The target is a helix-turn-helix domain-containing protein from Rhodobacterales: MIADDYRSEQCSLMSLKPDSLLPPDVWQAMRKEAVGHRLALLRRAIGKTPSEMADSLGIERTYWSRFEKGRQGLSDSVAALLTVRYGVTLDFIMLGKWDKLPLDLAEKMRALPPE

The starting design is a 94-residue minibinder: DRRERARDYYRGLLYLYYQKFYNNYDDFEEAVADAEDDDDDDDKTKKKKIKKAIKTFKKSLKTLRAKLRALAKAFNQRGPEEFNTFALKFLLEL

Here is the predicted structure of the unmutated complex.
């Protein structure tokens, strides 16, 4: 009788460690904390509070604040909604690239004072 | 340009799914470490906690693999020059 070999499965899964597979600058740009900072810029440019932003997206009122703080990762459905509704690009949200943003949105975000 | 926007969107989804994979891996690694470091738990309880962590992570991989396969198909059908070799390698290894 073969014993339950969860340790072999644990080791196999641990070997999937992801951090060596992308360039470091790409990896740093897409961390939840970096994404959250850019989501805060977006919300401020739109002119909404975190609660108003959540309401506009049909999500729980606390979730937008969690996204901004890097405590919860952005879902693909919310990401799609942001692109459709506000014209923001996933290149901006995920990688911090400004070059494809609608001009008006980019100008509003660049004009924001530091918090 | 509609084609360029679609390609940029799909590339962004690739990075979003990779971020989710990394965060799920990090949660798995932490759950295993927490289970092994708890001196109050006997071996049976530690085994149960680690098996739960394995089950949770495997479920998340199944979901991400399905999303990555659909994305890779859409991206390859449209000229995959920008498609990250990691995404293909990750998809094949899962």
């Amino acid at each position: 009788m073969i014993a339950d070999d969860y340790r072999s499965e644990q080791c196999s899964l641990m070997s999937l460690k992801p951090d060596s597979l992308l360039p470091p600058d790409v990896w740093q740009a897409m961390r939840k904390e970096a994404v959250g900072h850019r989501l805060a810029l977006l919300r401020r440019a739109i002119g909404k509070t975190p609660s108003e932003m959540a309401d506009s997206l049909g999500i729980e009122r606390t979730y937008w604040s969690r996204f901004e703080k890097g405590r919860q990762g952005l879902s693909d459905s919310v990401a799609a909604l942001l692109t459709v509704r506000y014209g923001v690009t996933l290149d901006f949200i995920m990688l911090g690239k400004w070059d494809k943003l609608p001009l008006d949105l980019a100008e509003k975000m660049r004009a924001l004072p530091p918090e | 340009d509609r084609r360029e926007r679609a390609r940029d969107y799909y590339r962004g989804l690739l990075y979003l799914y990779y971020q989710k994979f990394y965060n799920n891996y990090d949660d798995f690694e932490e759950a295993v470490a927490d289970a092994e470091d708890d001196d109050d738990d006997d071996d049976k309880t530690k085994k149960k906690k680690i098996k739960k962590a394995i089950k949770t992570f495997k479920k998340s991989l199944k979901t991400l693999r399905a999303k990555l396969r659909a994305l890779a198909k859409a991206f390859n059908q449209r000229g995959p020059e920008e498609f990250n070799t990691f995404a293909l390698k990750f998809l094949l290894e899962l």

The site is mostly helical. The binder's first helix crosses a largely nonpolar surface that includes target P18, W27, M30, L90, M94 and L95, with target D76 and D91 as acidic neighbors. Its second helix lies against target Y6, E9 and L13.

All structures and binding effects here, however believable, are computed rather than measured. Each round edits the parent, meaning the best design so far, and is compared with it. Edits always refer to binder positions.

## Round 1: E4W/D8Y

These edits replace two acids with aromatics. Binder E4 forms a salt bridge with target K100, while binder D8 sits near the like charge of target D91.

The variant comes out far behind in the prediction, with no reliable binding pose. Any relief of repulsion may be outweighed by the lost bridge or the added bulk.

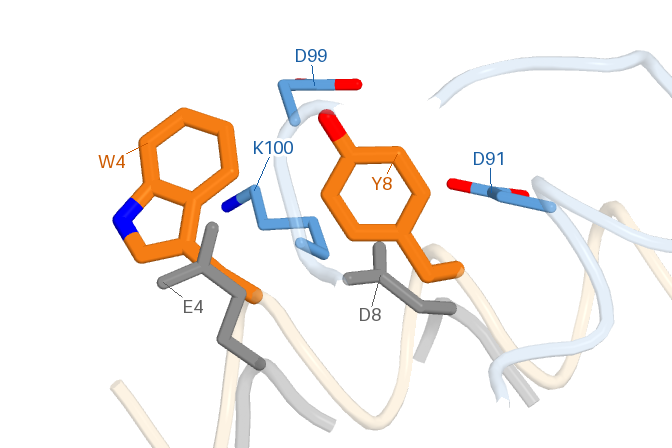
E4W/D8Y laid onto the parent's pose near target D91, D99 and K100, with old side chains gray, new ones orange and target residues blue. The close-ups each come from a single predicted structure, whose polar contacts are dashed; only those that persist from model to model count as bonds in the text.

## Round 2: Y15R/Y18F/L61V

Binder Y15 rests on target V26, M30 and L95, and binder Y18 on target L22 and W27. Binder L61 only grazes target L13 and L16.

The prediction puts this combination far behind and cannot place it with confidence. Arginine's charge on a nonpolar patch is a plausible cause, though the other edits may contribute.

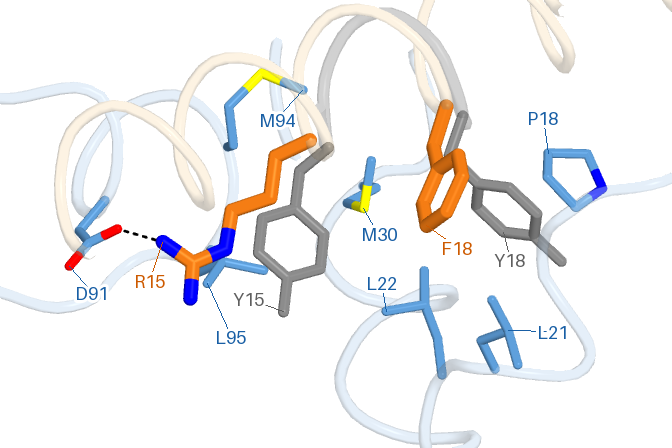
Y15R and Y18F beside target L21, L22, M30 and L95.

## Round 3: K51R

This edit exchanges one long, basic side chain for another where binder K51 lies against target Y6.

The design comes out about level, so the parent stays. Arginine keeps the contact, suggesting that either side chain can cover the ring.

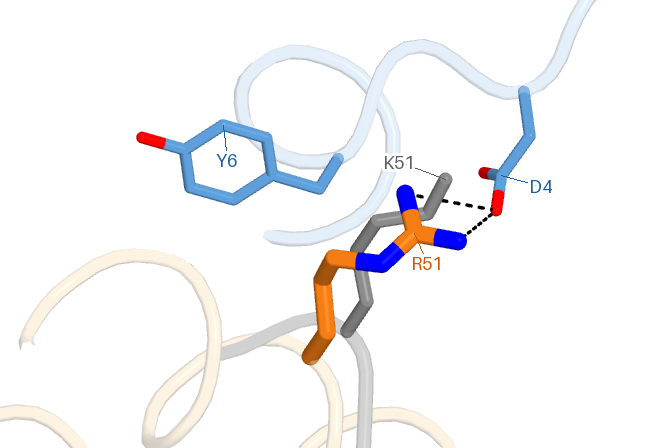
K51R with target D4 and Y6.

## Round 4: E4Q/Y15R/F86W

Binder E4 pairs with target K100, binder Y15 covers target V26, M30 and L95, and binder F86 brushes target L21.

Together the edits land far behind in the prediction. No dependable pose emerges. Y15R again falls under suspicion, but neutralizing E4 or enlarging F86 could also be costly.

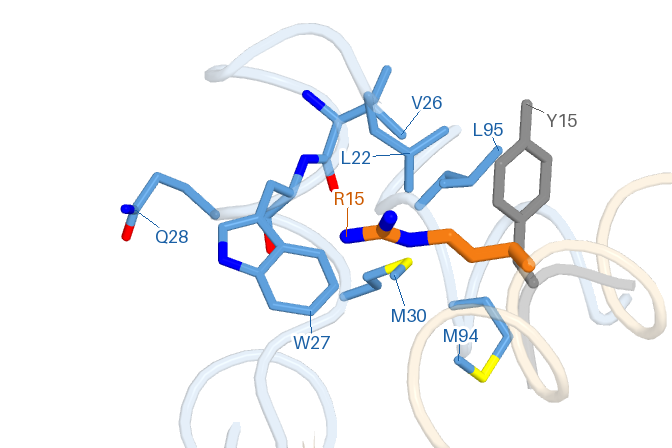
Y15R laid onto the parent's pose among target V26, M30, M94 and L95.

## Round 5: G12F/E29G

One edit removes a glycine and the other introduces one. Binder G12 makes faint contact with target L90 and M94, and binder E29 leans on target M14.

This pair comes out far behind, without a convincing predicted complex. Phenylalanine may not fit where the helix passes so near the target, and the new glycine may loosen that helix.

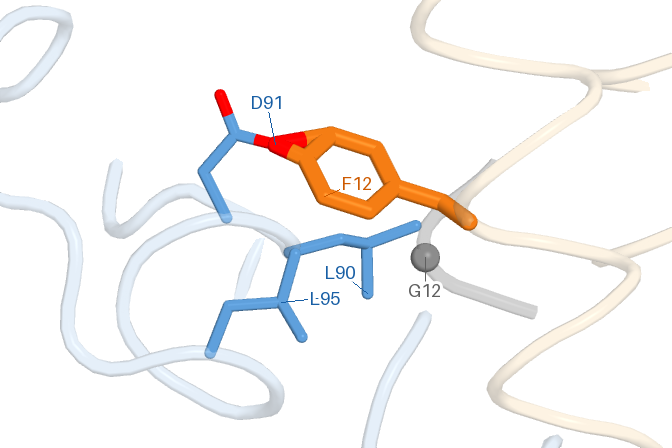
G12F near target L90, D91 and L95.

## Round 6: F28L/E36K/F86Y

Binder F28 sits on target L13 and M14, binder E36 bridges to target R7, and binder F86 lightly touches target L21.

In the prediction, the variant comes out plainly behind. Binder L28 scarcely reaches target L13, while K36 and Y86 hold no steady contact. Binder K47 gains target I2, but binder Y25 loses target L16 and P18, and binder E29 loses target M14. Reduced packing and the broken salt bridge probably both matter.

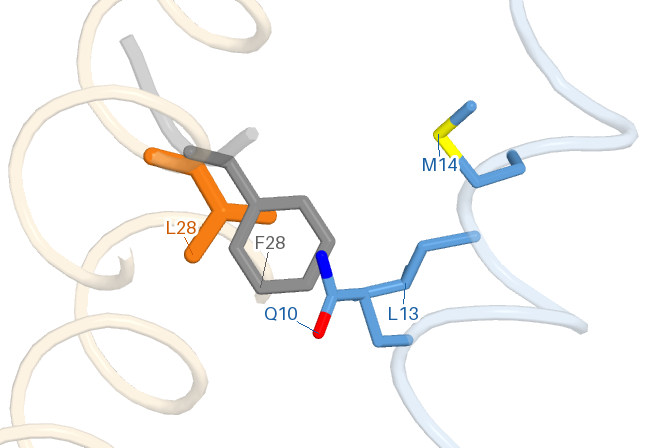
F28L against target Q10, L13 and M14.

## Round 7: L13Q/Y15F

The edits make one side chain polar and strip a hydroxyl from another. Binder L13 contacts target L90, and binder Y15 contacts target V26, M30 and L95.

The result is far behind the parent in the prediction. Binder F15 still packs, now on target M30, M94 and L95, but binder Q13 only skims target D76 and L90. Binder K20 also loses its hydrogen bond to the backbone of target L74. Glutamine may suit this greasy spot poorly, although the missing hydroxyl could matter too.

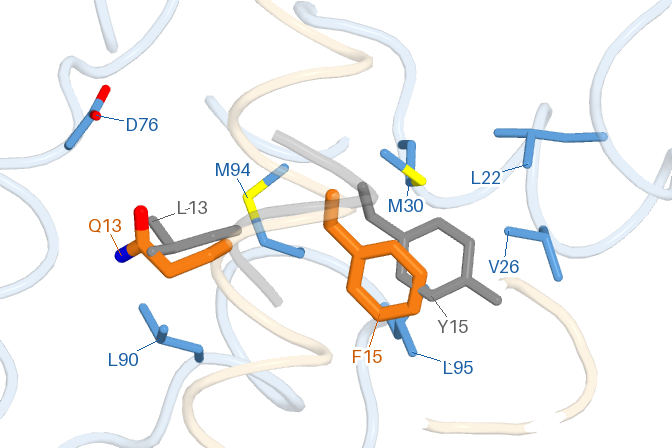
L13Q/Y15F with target M30, D76, L90, M94 and L95.

## Round 8: E4V/N23E/E36H

Binder E4 and E36 form salt bridges with target K100 and R7, respectively. Binder N23 lies against target K32.

The prediction leaves this design far behind. Binder E23 gains a bridge to target K32, but V4 and H36 make no lasting contact, and binder K20 again releases target L74. The new charge pair apparently cannot repay the losses.

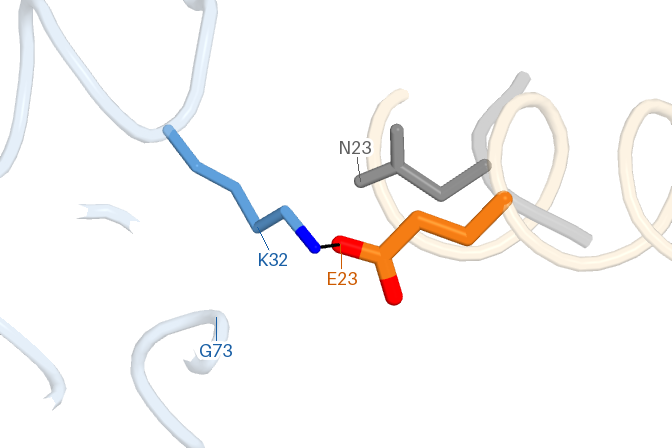
N23E near target K32 and G73.

## Round 9: L16T/Y22D/K51R

Binder L16 packs against target D76 and M94, binder Y22 against target P18 and W27, and binder K51 against target Y6.

These edits come out far behind, and the predicted pose is unreliable. Since K51R is neutral alone, the likelier cause is putting smaller, polar side chains at 16, 22 or both.

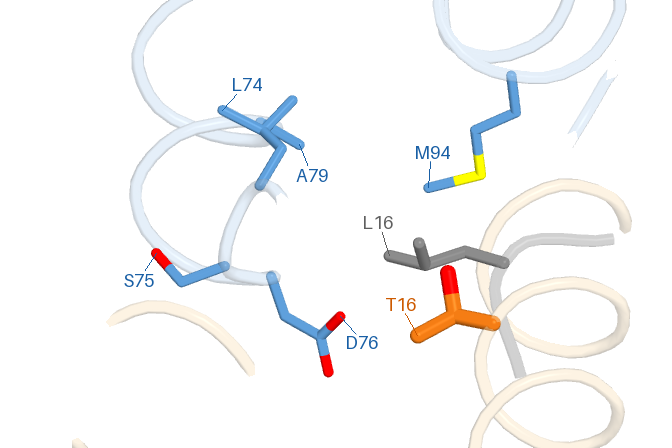
L16T beside target L74, D76, A79 and M94.

## Round 10: G12Y/Q19W/F21L

Binder G12 just meets target L90 and M94. Binder Q19 hydrogen-bonds to the backbone of target M30 and touches target M94, while binder F21 rests on target P18.

Far behind in the prediction, the variant has no trustworthy pose. Large rings at 12 and 19 may crowd the helix away from the target.

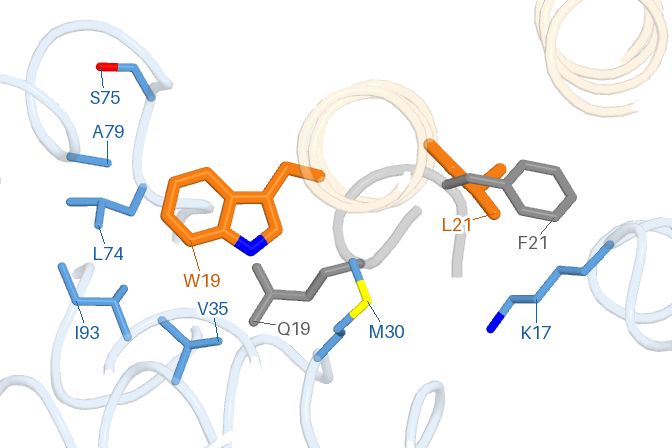
Q19W and F21L with target K17, M30, V35 and L74.

## Round 11: Y15K/K20R

Binder Y15 covers the patch of target V26, M30 and L95, and binder K20 hydrogen-bonds to the backbone of target L74.

The pair comes out far behind in the prediction, which finds no settled pose. A charge at 15 is again the natural suspect, though arginine may also fit badly at 20.

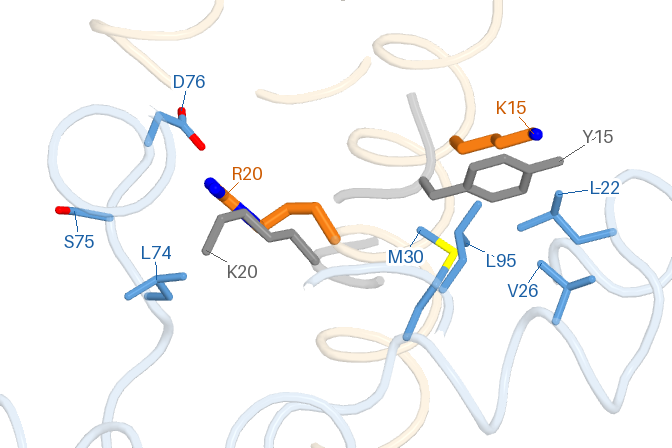
Y15K/K20R near target V26, M30, L74 and L95.

## Round 12: L13M

Binder L13, which touches target L90, becomes an unbranched, more flexible methionine.

This edit comes out clearly ahead in the prediction and enters the parent. Binder M13 keeps target L90 and adds target D76 and A80. Its longer nonpolar chain probably fills space that leucine leaves open.

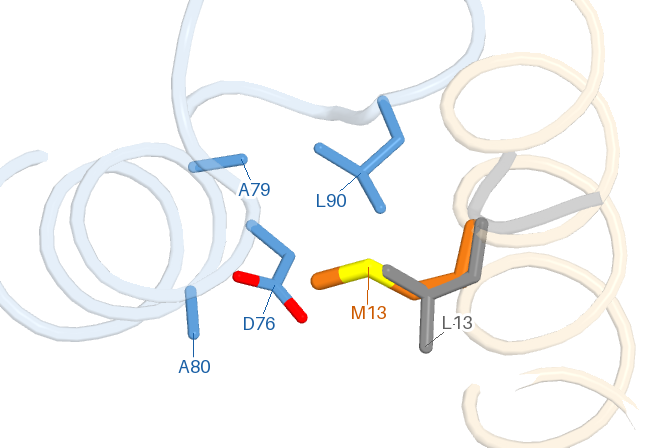
L13M among target D76, A79, A80 and L90.

## Round 13: Y18A/Y25W/E29A

In the current parent, binder Y18 contacts target L21, L22 and M30. Binder Y25 lies along target M14, L16, K17 and P18 and hydrogen-bonds to the M14 backbone. Binder E29 also touches target M14.

The prediction puts the trio clearly ahead, and all three edits carry forward. Binder W25 keeps the tyrosine's contacts and adds a hydrogen bond to the backbone of target L13. Binder A18 meets target W27, and binder A29 retains target M14. The indole may fit better, and alanine favors helices, but no edit can be credited alone.

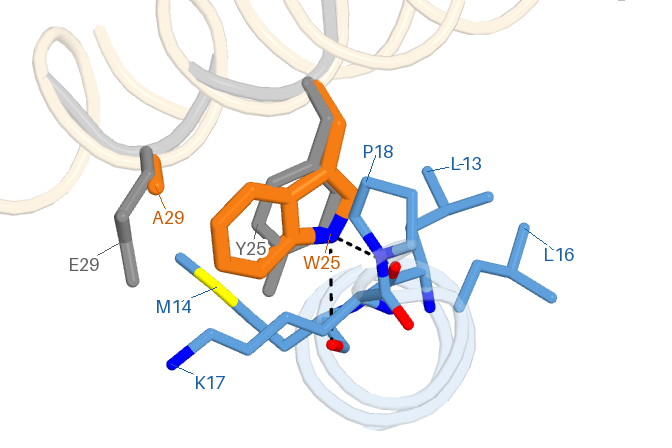
Y25W and E29A along target L13, M14, L16, K17 and P18.

## Round 14: Q19I

Binder Q19 packs against target M30 and M94 and hydrogen-bonds to the M30 backbone.

With isoleucine there, the design comes out far behind in the prediction. Binder I19 keeps only its packing on target M30, and binder M13 loses a contact with target A79. A shorter side chain that branches near the backbone may be the wrong shape to reach target M94.

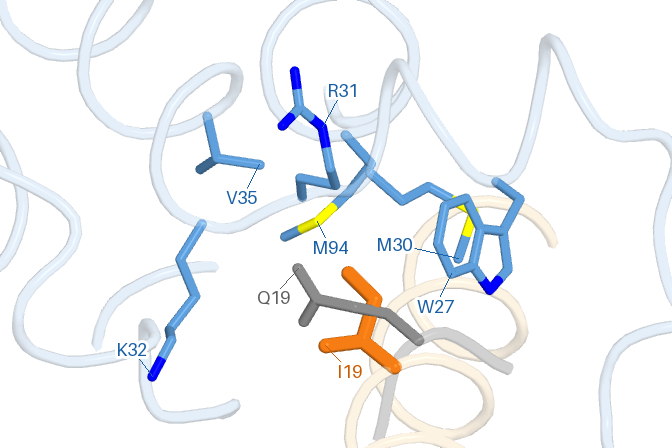
Q19I with target W27, M30, V35 and M94.

## Round 15: N23S/F28W/K67E

Binder N23 touches target K32, binder F28 covers target L13 and M14, and binder K67 forms a salt bridge with target D76.

This set ends up far behind in the prediction. Binder S23 hydrogen-bonds to target K32 and binder W28 adds target Q10, but binder E67 now faces the like charge of target D76. Binder Y15 and K20 also lose contacts. Turning attraction into repulsion is the likeliest cause.

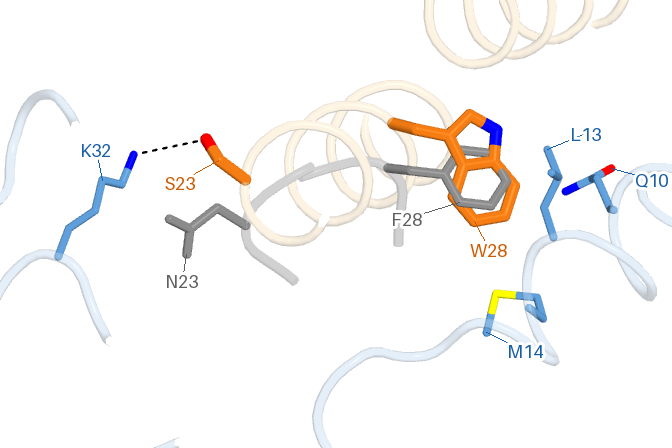
F28W and N23S with target Q10, L13, M14 and K32.

## Round 16: Y15R/Q19L

Binder Y15 now contacts target L22, V26, M30 and L95. Binder Q19 has its backbone hydrogen bond to target M30 and packs on target M30 and M94.

The variant comes out far behind in the prediction. Binder L19 keeps the packing without the hydrogen bond. Binder R15 touches target M94 and L95 and bridges to target D91, which binder R11 gives up. Arginine thus seems to abandon much of the nonpolar patch merely to replace an existing bridge.

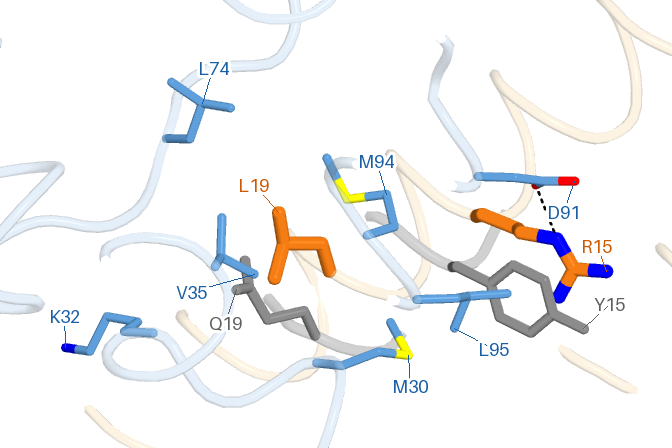
Y15R/Q19L near target M30, D91, M94 and L95.

## Round 17: F21L

Binder F21 spans target L16, P18 and L21 in this parent.

Leucine comes out roughly even in the prediction and is not kept. It retains only target P18, while binder Y22 gains target D19. The ring appears dispensable, which points to the other edits as the trouble in round 10.

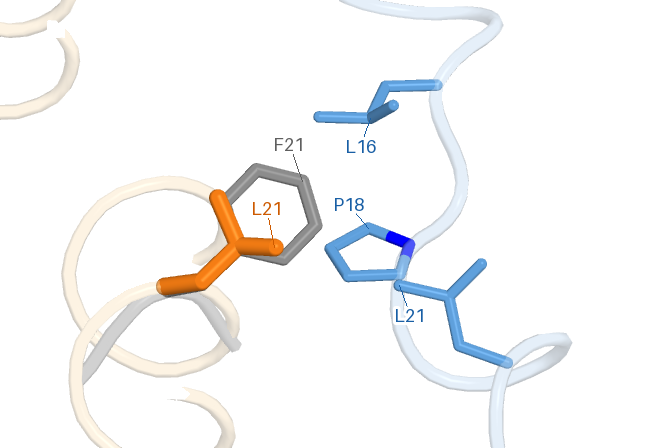
F21L beside target L16, P18 and L21.

## Round 18: L92A/E93H

Binder L92 and E93 lie in the third helix, and neither touches the target consistently.

The pair comes out clearly ahead in the prediction and joins the parent. Binder H93 hydrogen-bonds to the backbone of target L16 and packs on target L21, which binder K89 now also reaches. Binder A92 makes no steady contact. Histidine probably helps by extending the interface, though an indirect effect of alanine remains possible.

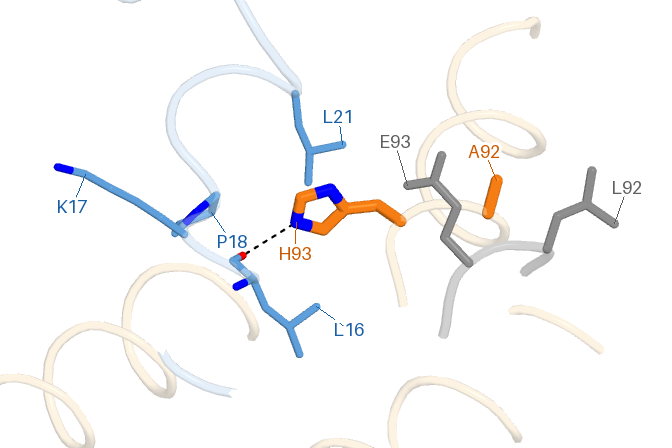
L92A/E93H near target L16, K17, P18 and L21.

## Round 19: R3H/Q19M

Binder R3 has no regular target partner. Binder Q19 bonds to the backbone of target M30 and rests on target M94.

The prediction shows essentially no change, so the parent stands. Binder H3 remains unengaged, while binder M19 packs on target M30 and M94 without the hydrogen bond. Set beside Q19I, this suggests that reach and shape matter more here than the bond itself.

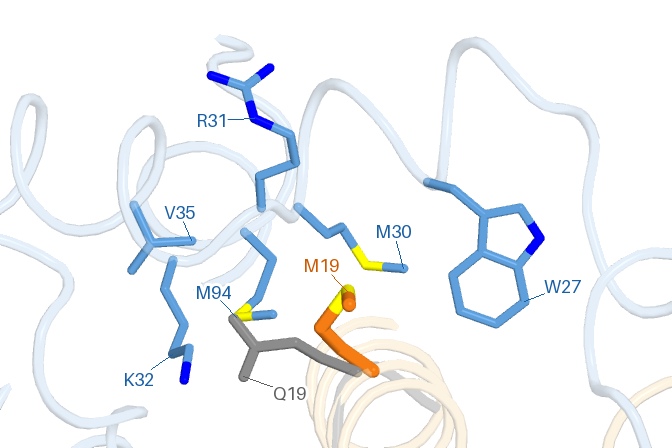
Q19M with target W27, M30, V35 and M94.

## The final design

The best design, from round 18, carries L13M/Y18A/Y25W/E29A/L92A/E93H and comes out far ahead of the start, with a confidently predicted interface: DRRERARDYYRGMLYLYAQKFYNNWDDFAEAVADAEDDDDDDDKTKKKKIKKAIKTFKKSLKTLRAKLRALAKAFNQRGPEEFNTFALKFLAHL

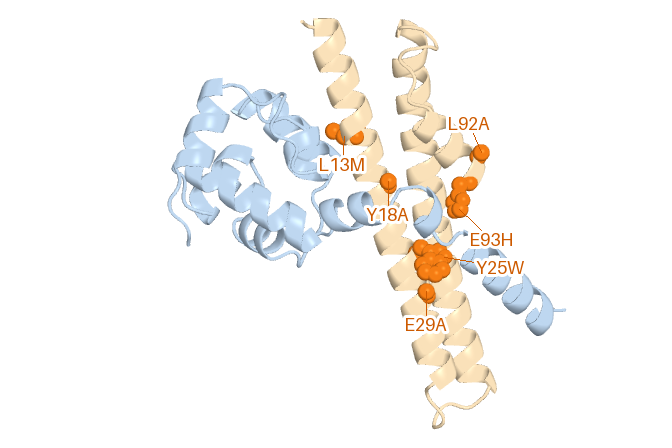
The whole final complex, with the target pale blue, the binder pale orange and side chains that differ from the start as orange spheres.

## What this target wants

The predictions favor a largely nonpolar face on the binder's first helix. Methionine suits position 13, reaching target D76, A80 and L90, and a long, unbranched glutamine or methionine suits position 19, beside target M30 and M94. These preferences have the most direct support. Combined edits also argue for keeping binder Y15, L16 and Y22, and for aromatics at 25 and 28, near target L13 and M14, with tryptophan at 25 in the best design. That design has alanine at 18 and 29, while 21 tolerates leucine and 51 arginine.

Around this core, the predictions favor hydrogen bonds from binder K20, W25 and H93 to the target backbone, along with salt bridges from binder E4, R11, E36 and K67 to target K100, D91, R7 and D76, respectively.

They disfavor isoleucine at 19. Less certainly, because these edits never appear alone, they argue against bulk at 12, glutamine at 13, positive charge at 15 and charge reversals at 36 or 67.